# A nanobody against an alphaproteobacterial DNA methyltransferase

The site on this DNA methyltransferase from Alphaproteobacteria posed a problem of mixed chemistry: aliphatic and aromatic side chains lay among charged ones. A nanobody had to cover the greasy surface without stranding polar groups away from water.

Target sequence, possibly a single domain: MFGFDIIHADPPWGFDNWSEKGEDRNPNQHYDTMPWDQIAALPVGELASGNCALFLWAIDPLLDRAFDVMRAWGFRYVTVAFTWAKLNPSGEGYAMGTGYYTRANPEICLLGVTGKMPRMDAGVRQLVVEPRREHSRKPDRIADDIVRLFGDRPRIELFARTARPGWAAWGNQVDKFEGASS

Starting nanobody: QVQLQESGGGLVMTGGSLRLSCAVSGRNRVALKSAWFRQAPGKEREFVSGMDVLLRATYSADSVKDRFTISRDKTKNTVYLQMNSLKPEDTAVYYCAAEQNAYGKLIGRAESFKYWGQGTQVTVSS

A model of the two together, with the target as the first chain:
């Protein structure tokens, strides 16, 4: 059967189309957000082989919905795979985000699985301390750490902005078919 | 690396039906965007029907819209083109195409697809 053993997804989280619009300093500031329920509706589970690990980035205000998305895609939650503690771009000090309550910093990547996914390297660390970059771009080492954790398996990045060697990619641009309707 | 192999072509009478199959094989691969194109002798290759797997969106050329249906079988990793009410002008070599990068990429353009099959002949007689 054709499928991926590893899916790494960084969705452009947004609220319902009719409930809340983008907030000033929240992650929804960048273009082309997708409402979380539309993210959940994508048939991502159809991309998975019988044994597949999902690495799903979440945003704090929609963390509860990230679990719903994971389940809708057909994965059971296992643990937090990575916690990215953001340094300022200079590398000096921890970034201070916005928030309605506490000031935000870390971003969390959830691990879900279907089937069995044994670890191949016991030394991959959950805590990732790296400078933040433009538009919440995740540290490049994460992709390498995933391969260390589970090995050289068929793998895809969803909502990708650029190609990465060794990874299939889906995302970064929407083209429409001219002259057609479905 | 994705490889595509078409089958199911042949000779059929006007008004008949055929189902073309495109087996997708190769390492590490799901076809995220699939399409069928066709080429009649002396003409340019033209779009017939296509799909984006993750958006669950299908598209068809106006000339075949109500007669041809693209579909996918995940378990067999196979893309189909169901061709009904065939006409002599449907006679062509039919090609399967696939792409693994960029969602929403324009499905109606041949340059949107990196991977192509060898083609299967469909001949519709009177």
């Amino acid at each position: 059967m054709f499928g991926f053993d590893i899916i790494h997804a960084d969705p452009p989280w947004g609220f319902d189309n009719w409930s809340e619009k983008g907030e000033d300093r929240n992650p929804n500031q960048h273009y082309d957000t997708m409402p979380w329920d539309q993210i959940a509706a994508l048939p991502v589970g159809e991309l998975a082989s019988g044994n597949c690990a999902l690495f799903l980035w979440a945003i704090d205000p929609l963390l509860d919905r990230a679990f719903d998305v994971m389940r809708a895609w057909g994965f059971r939650y296992v643990t937090v795979a990575f916690t990215w503690a953001k340094l300022n771009p200079s590398g000096e000090g921890y970034a201070m985000g916005t928030g309605y309550y506490t000031r935000a910093n870390p971003e969390i990547c959830l691990l879900g699985v279907t089937g069995k996914m044994p670890r191949m390297d016991a030394g991959v660390r959950q805590l990732v301390v790296e400078p933040r970059r433009e538009h919440s771009r995740k540290p490049d080492r994460i992709a390498d750490d995933i391969v260390r954790l589970f090995g050289d398996r068929p793998r895809i990045e969803l909502f990708a902005r650029t190609a990465r060697p060794g990874w299939a990619a889906w995302g970064n641009q929407v083209d429409k078919f001219e002259g057609a309707s479905s | 690396q994705v490889q595509l192999q078409e089958s199911g072509g042949g000779l059929v009478m006007t008004g008949g039906s055929l189902r073309l199959s495109c087996a997708v094989s190769g390492r590490n691969r799901v076809a995220l965007k699939s399409a069928w194109f066709r080429q009649a002798p002396g003409k340019e290759r033209e779009f017939v029907s296509g799909m984006d797997v993750l958006l669950r969106a299908t598209y068809s050329a106006d000339s075949v819209k109500d007669r041809f249906t693209i579909s996918r079988d995940k378990t067999k990793n196979t893309v189909y083109l169901q061709m009904n009410s065939l006409k002599p002008e449907d006679t062509a070599v039919y090609y399967c195409a696939a792409e693994q990068n960029a969602y929403g990429k324009l499905i109606g353009r041949a340059e949107s697809f990196k991977y192509w099959g060898q083609g299967t002949q469909v001949t519709v007689s009177s």

All structures and binding effects described here were computed rather than measured. Numbering runs sequentially along each chain, not by an antibody scheme. Each round altered the best design so far, called the template.

## Round 1: K105A

K105A was predicted to be tolerated, with no gain, so the template stood. Neither lysine nor alanine at this CDR3 position made lasting contact with the target.

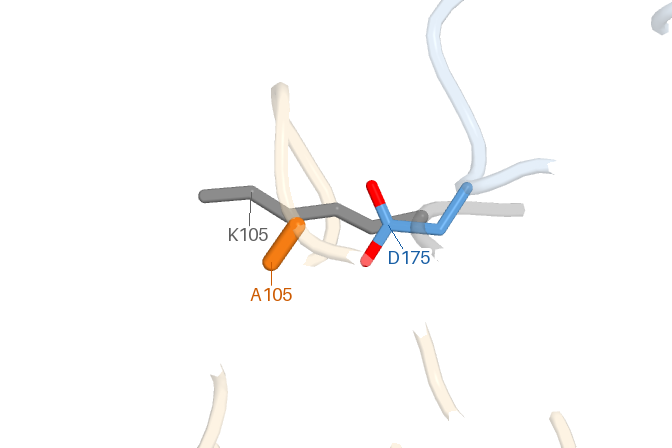
K105A near target D175, with the old side chain gray, the new one orange and target residues blue. In every panel, a dashed line is a polar contact in that particular model; the text counts only contacts that most of the models share.

## Round 2: L54D + L106Y

L54D + L106Y was predicted to weaken binding and was dropped. In CDR2, L54 had nestled against target P43, V44, L47 and W170, while CDR3's L106 met target K176. The variant could not be placed reliably, but a carboxylate probably suited that nonpolar patch poorly.

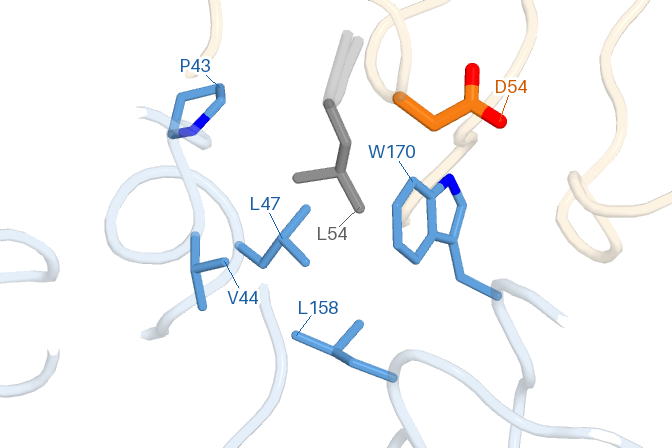
L54D, overlaid on the earlier pose, with target P43, V44, L47 and W170.

## Round 3: V30F + T58Y

V30F + T58Y left predicted binding about level, and the template stayed. CDR1's V30 had touched target F2, G3, F4 and L47, and CDR2's T58 had formed a backbone hydrogen bond with target S182. An uncertain pose left open how the rings were accommodated.

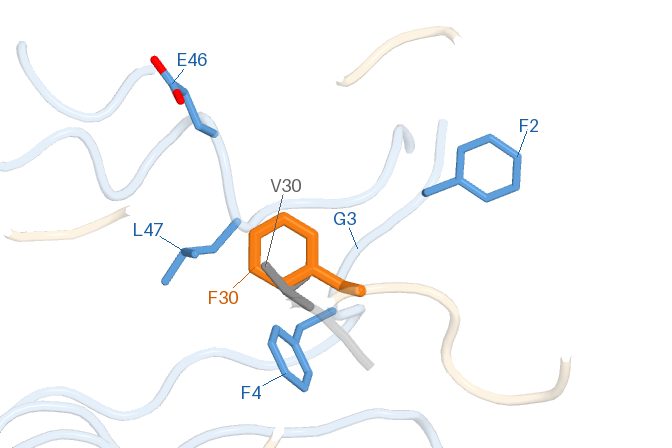
V30F with target F2, G3, F4 and L47.

## Round 4: N28H + L54A

N28H + L54A was predicted to destabilize the complex and was discarded. CDR1's N28 had rested on target P154. No dependable pose emerged, though alanine plausibly covered too little of the patch beneath binder L54.

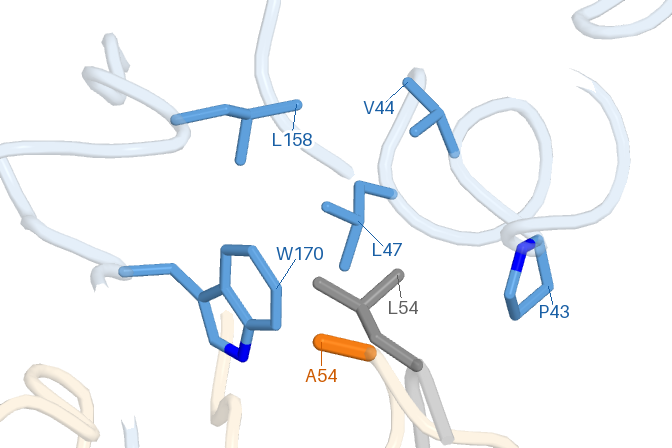
L54A with target P43, V44, L47 and W170.

## Round 5: I107L

I107L was predicted to be advantageous and gave a new template. Both isomers only grazed target F177 from CDR3, so direct contact did not explain the gain. Elsewhere, binder K33 formed a salt bridge with target D175 and binder Y103 reached target N172, although binder D52 came near the like charge of D175.

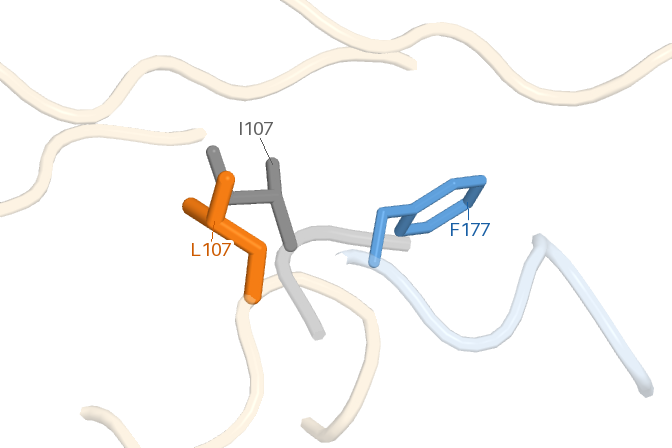
I107L beside target F177.

## Round 6: D52Y

D52Y was predicted to be severely damaging and was rejected. The CDR2 aspartate had hydrogen-bonded to target W170. The variant's pose was unresolved, but losing that bond or adding a bulky ring apparently outweighed any relief of repulsion from target D175.

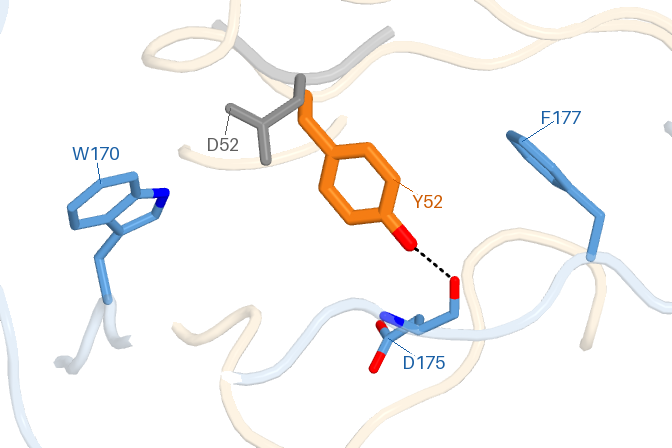
D52Y with target W170, D175 and F177.

## Round 7: K33I + Y59V

K33I + Y59V was predicted to stabilize the complex and became the template. In CDR1, I33 gave up the salt bridge to target D175 and merely brushed target K176. In CDR2, V59 kept tyrosine's contact with target F177 and added A180.

The pose shifted. Binder D52 left D175 for a salt bridge with target K176, while binder L107 settled against F177 and bonded backbone to backbone with K176. Better charge pairing may have helped, but neither swap was tested alone.

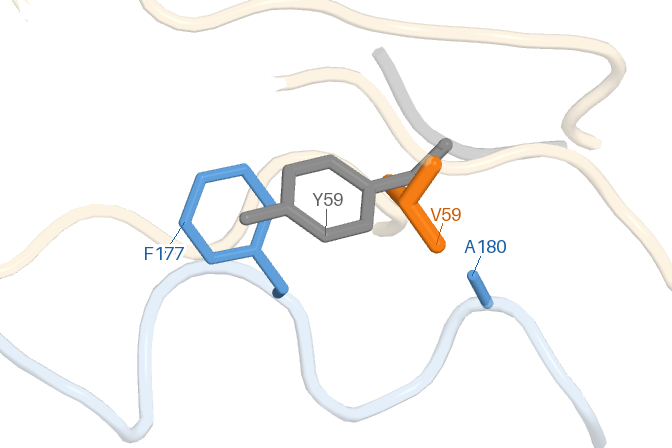
Y59V with target F177 and A180.

## Round 8: N101R + K105V

N101R + K105V was predicted to weaken binding sharply and was set aside. These CDR3 residues had only skimmed target A169 and K176, respectively. With no trustworthy pose for the variant, the contacts offered no explanation.

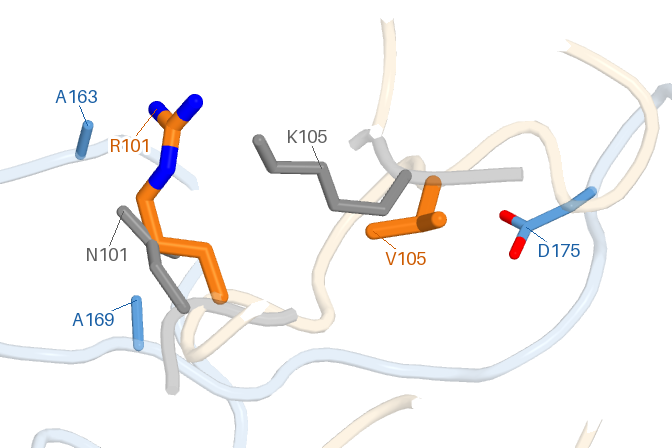
N101R + K105V with target A163, A169 and D175.

## Round 9: N101I + G108S

N101I + G108S was predicted to strengthen binding greatly and was adopted. Both CDR3 positions had made only glancing contact. Now I101 lay against target A168, a nonpolar match, while S108 hydrogen-bonded to the backbone of target E178 and touched A180. Either could have contributed, despite the loss of a salt bridge between binder R72 and target E46.

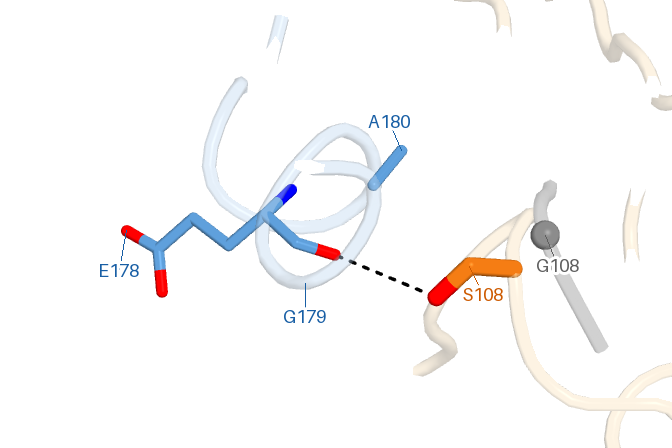
G108S with target E178, G179 and A180.

## Round 10: L55G + A57K

L55G + A57K was predicted to be highly damaging, leaving the template unchanged. In CDR2, L55 had covered target W170 and F177, whereas glycine scarcely reached W170. K57 traded alanine's contact with F177 for a hydrogen bond to the backbone of target D175. That bond seemingly could not repay uncovering the aromatic rings.

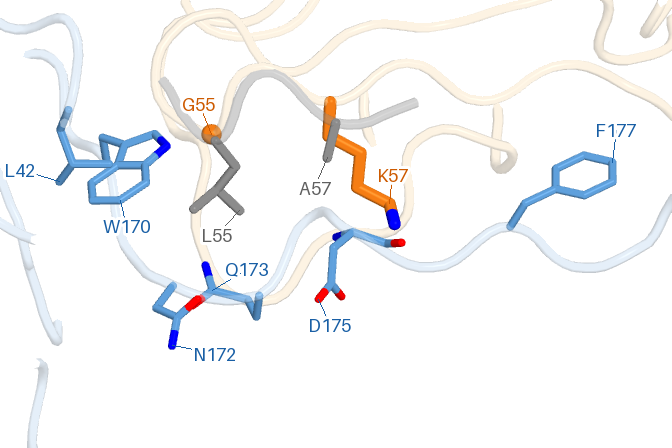
L55G + A57K with target W170, D175 and F177.

## Round 11: V30L + A57I

V30L + A57I was predicted to destabilize the complex markedly and was not kept. Binder L30 exchanged target F4 for L47, and binder I57 lost alanine's contact with target F177. The salt bridge from binder D52 to target K176 also vanished, suggesting that extra bulk disturbed the fit.

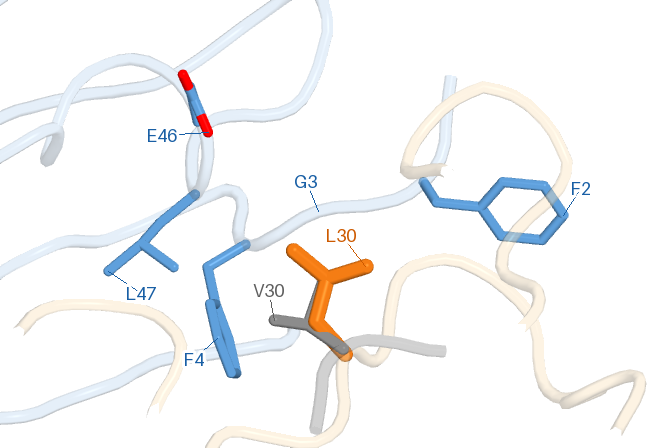
V30L with target F2, G3, F4 and L47.

## Round 12: L54V + A102K

L54V + A102K was rejected, as it was predicted to weaken binding substantially. The shorter binder V54 retained target L47 and W170 but lost P43 and V44. In CDR3, K102 preserved backbone bonds to target A169 and G171 but lost alanine's bond to K176. The pose moved, and either swap could have been responsible.

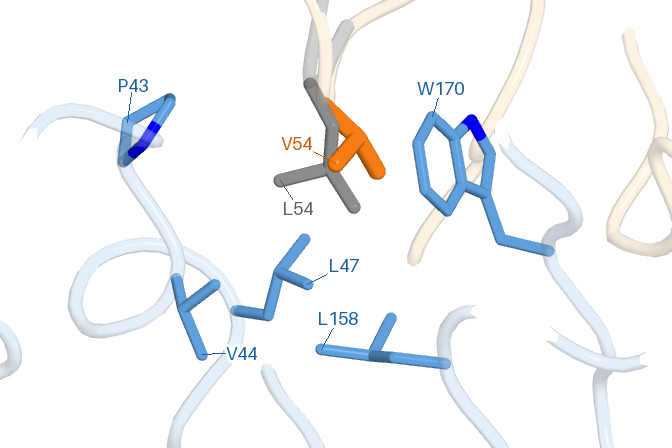
L54V with target P43, V44, L47 and W170.

## Round 13: L106I + S108V

L106I + S108V was predicted to be very damaging and was abandoned. Binder I106 lost leucine's contacts with target K176 and E178. Binder V108, lacking a hydroxyl, no longer bonded to the E178 backbone and only grazed target G179. Both losses probably loosened CDR3.

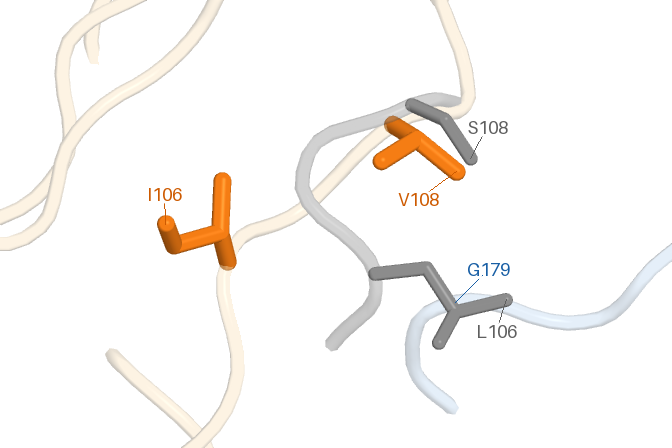
L106I + S108V near target G179, with the old binder overlaid on the new pose.

## Round 14: Q100A + L107E

Q100A + L107E was predicted to destabilize the complex severely, so the template remained. CDR3's Q100 and L107 had paired their backbones with target A169 and K176, and L107 also lay against F177. The pose shifted and neither replacement stayed engaged. Side chains can position a backbone, and glutamate was probably a poor neighbor for F177.

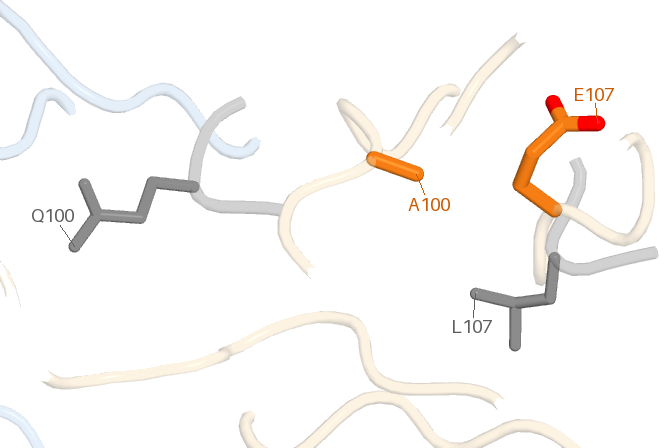
Q100A + L107E, with the old binder overlaid on the new pose and no target residue near enough to draw.

## Round 15: R29P + L106R

R29P + L106R was predicted to be advantageous and was retained. In CDR1, proline touched target F2 as arginine had. Binder R106 replaced leucine's contacts with target K176 and E178 by a salt bridge to E178. Charge complementarity or a stiffer CDR1 could explain the gain.

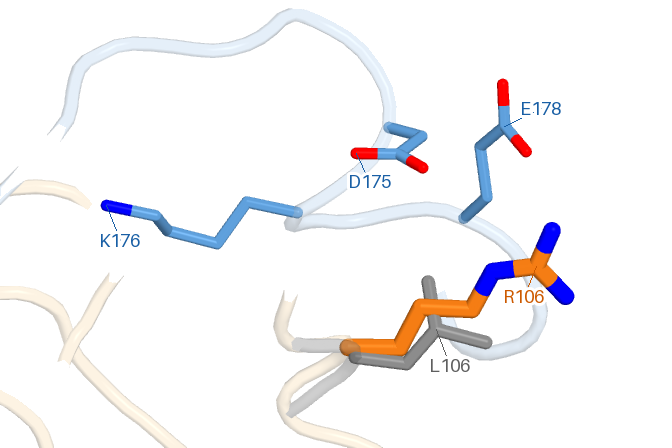
L106R with target D175, K176 and E178.

## What the target asks of a binder

The best design combined R29P, K33I, Y59V, N101I, L106R, I107L and G108S. It had a confidently modelled interface and was predicted to bind far more strongly than the starting nanobody.

Final sequence: QVQLQESGGGLVMTGGSLRLSCAVSGRNPVALISAWFRQAPGKEREFVSGMDVLLRATVSADSVKDRFTISRDKTKNTVYLQMNSLKPEDTAVYYCAAEQIAYGKRLSRAESFKYWGQGTQVTVSS

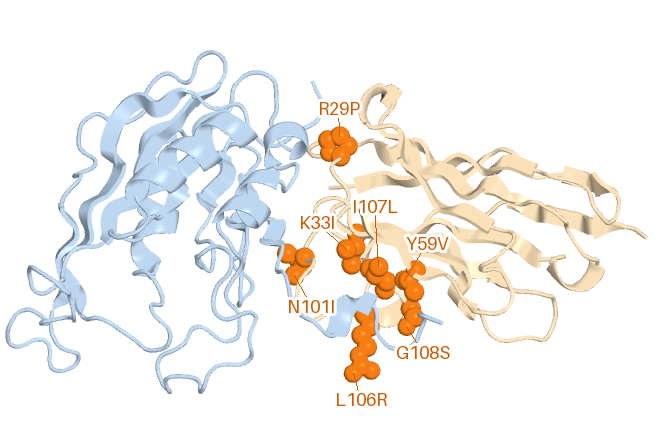
The final complex, with the target pale blue, the binder pale orange and side chains changed from the start as orange spheres.

The predictions favored nonpolar cover for target L47, W170 and F177, supplied by binder leucines 32, 54, 55 and 107 with the compact A57 and V59. Binder V30 against target F4, and I101 against A168, extended that cover. Polar groups had specific partners: binder D52 with target W170 and K176, R56 with E46, R106 with E178, and S108 with the E178 backbone. Binder Q100, A102 and L107 added backbone pairing.

The predictions disfavored shortening binder L54 or L55, enlarging A57, placing acids at 54 or 107, and putting tyrosine at 52. Only the last was tested alone, so the other cautions remain inferences from paired swaps.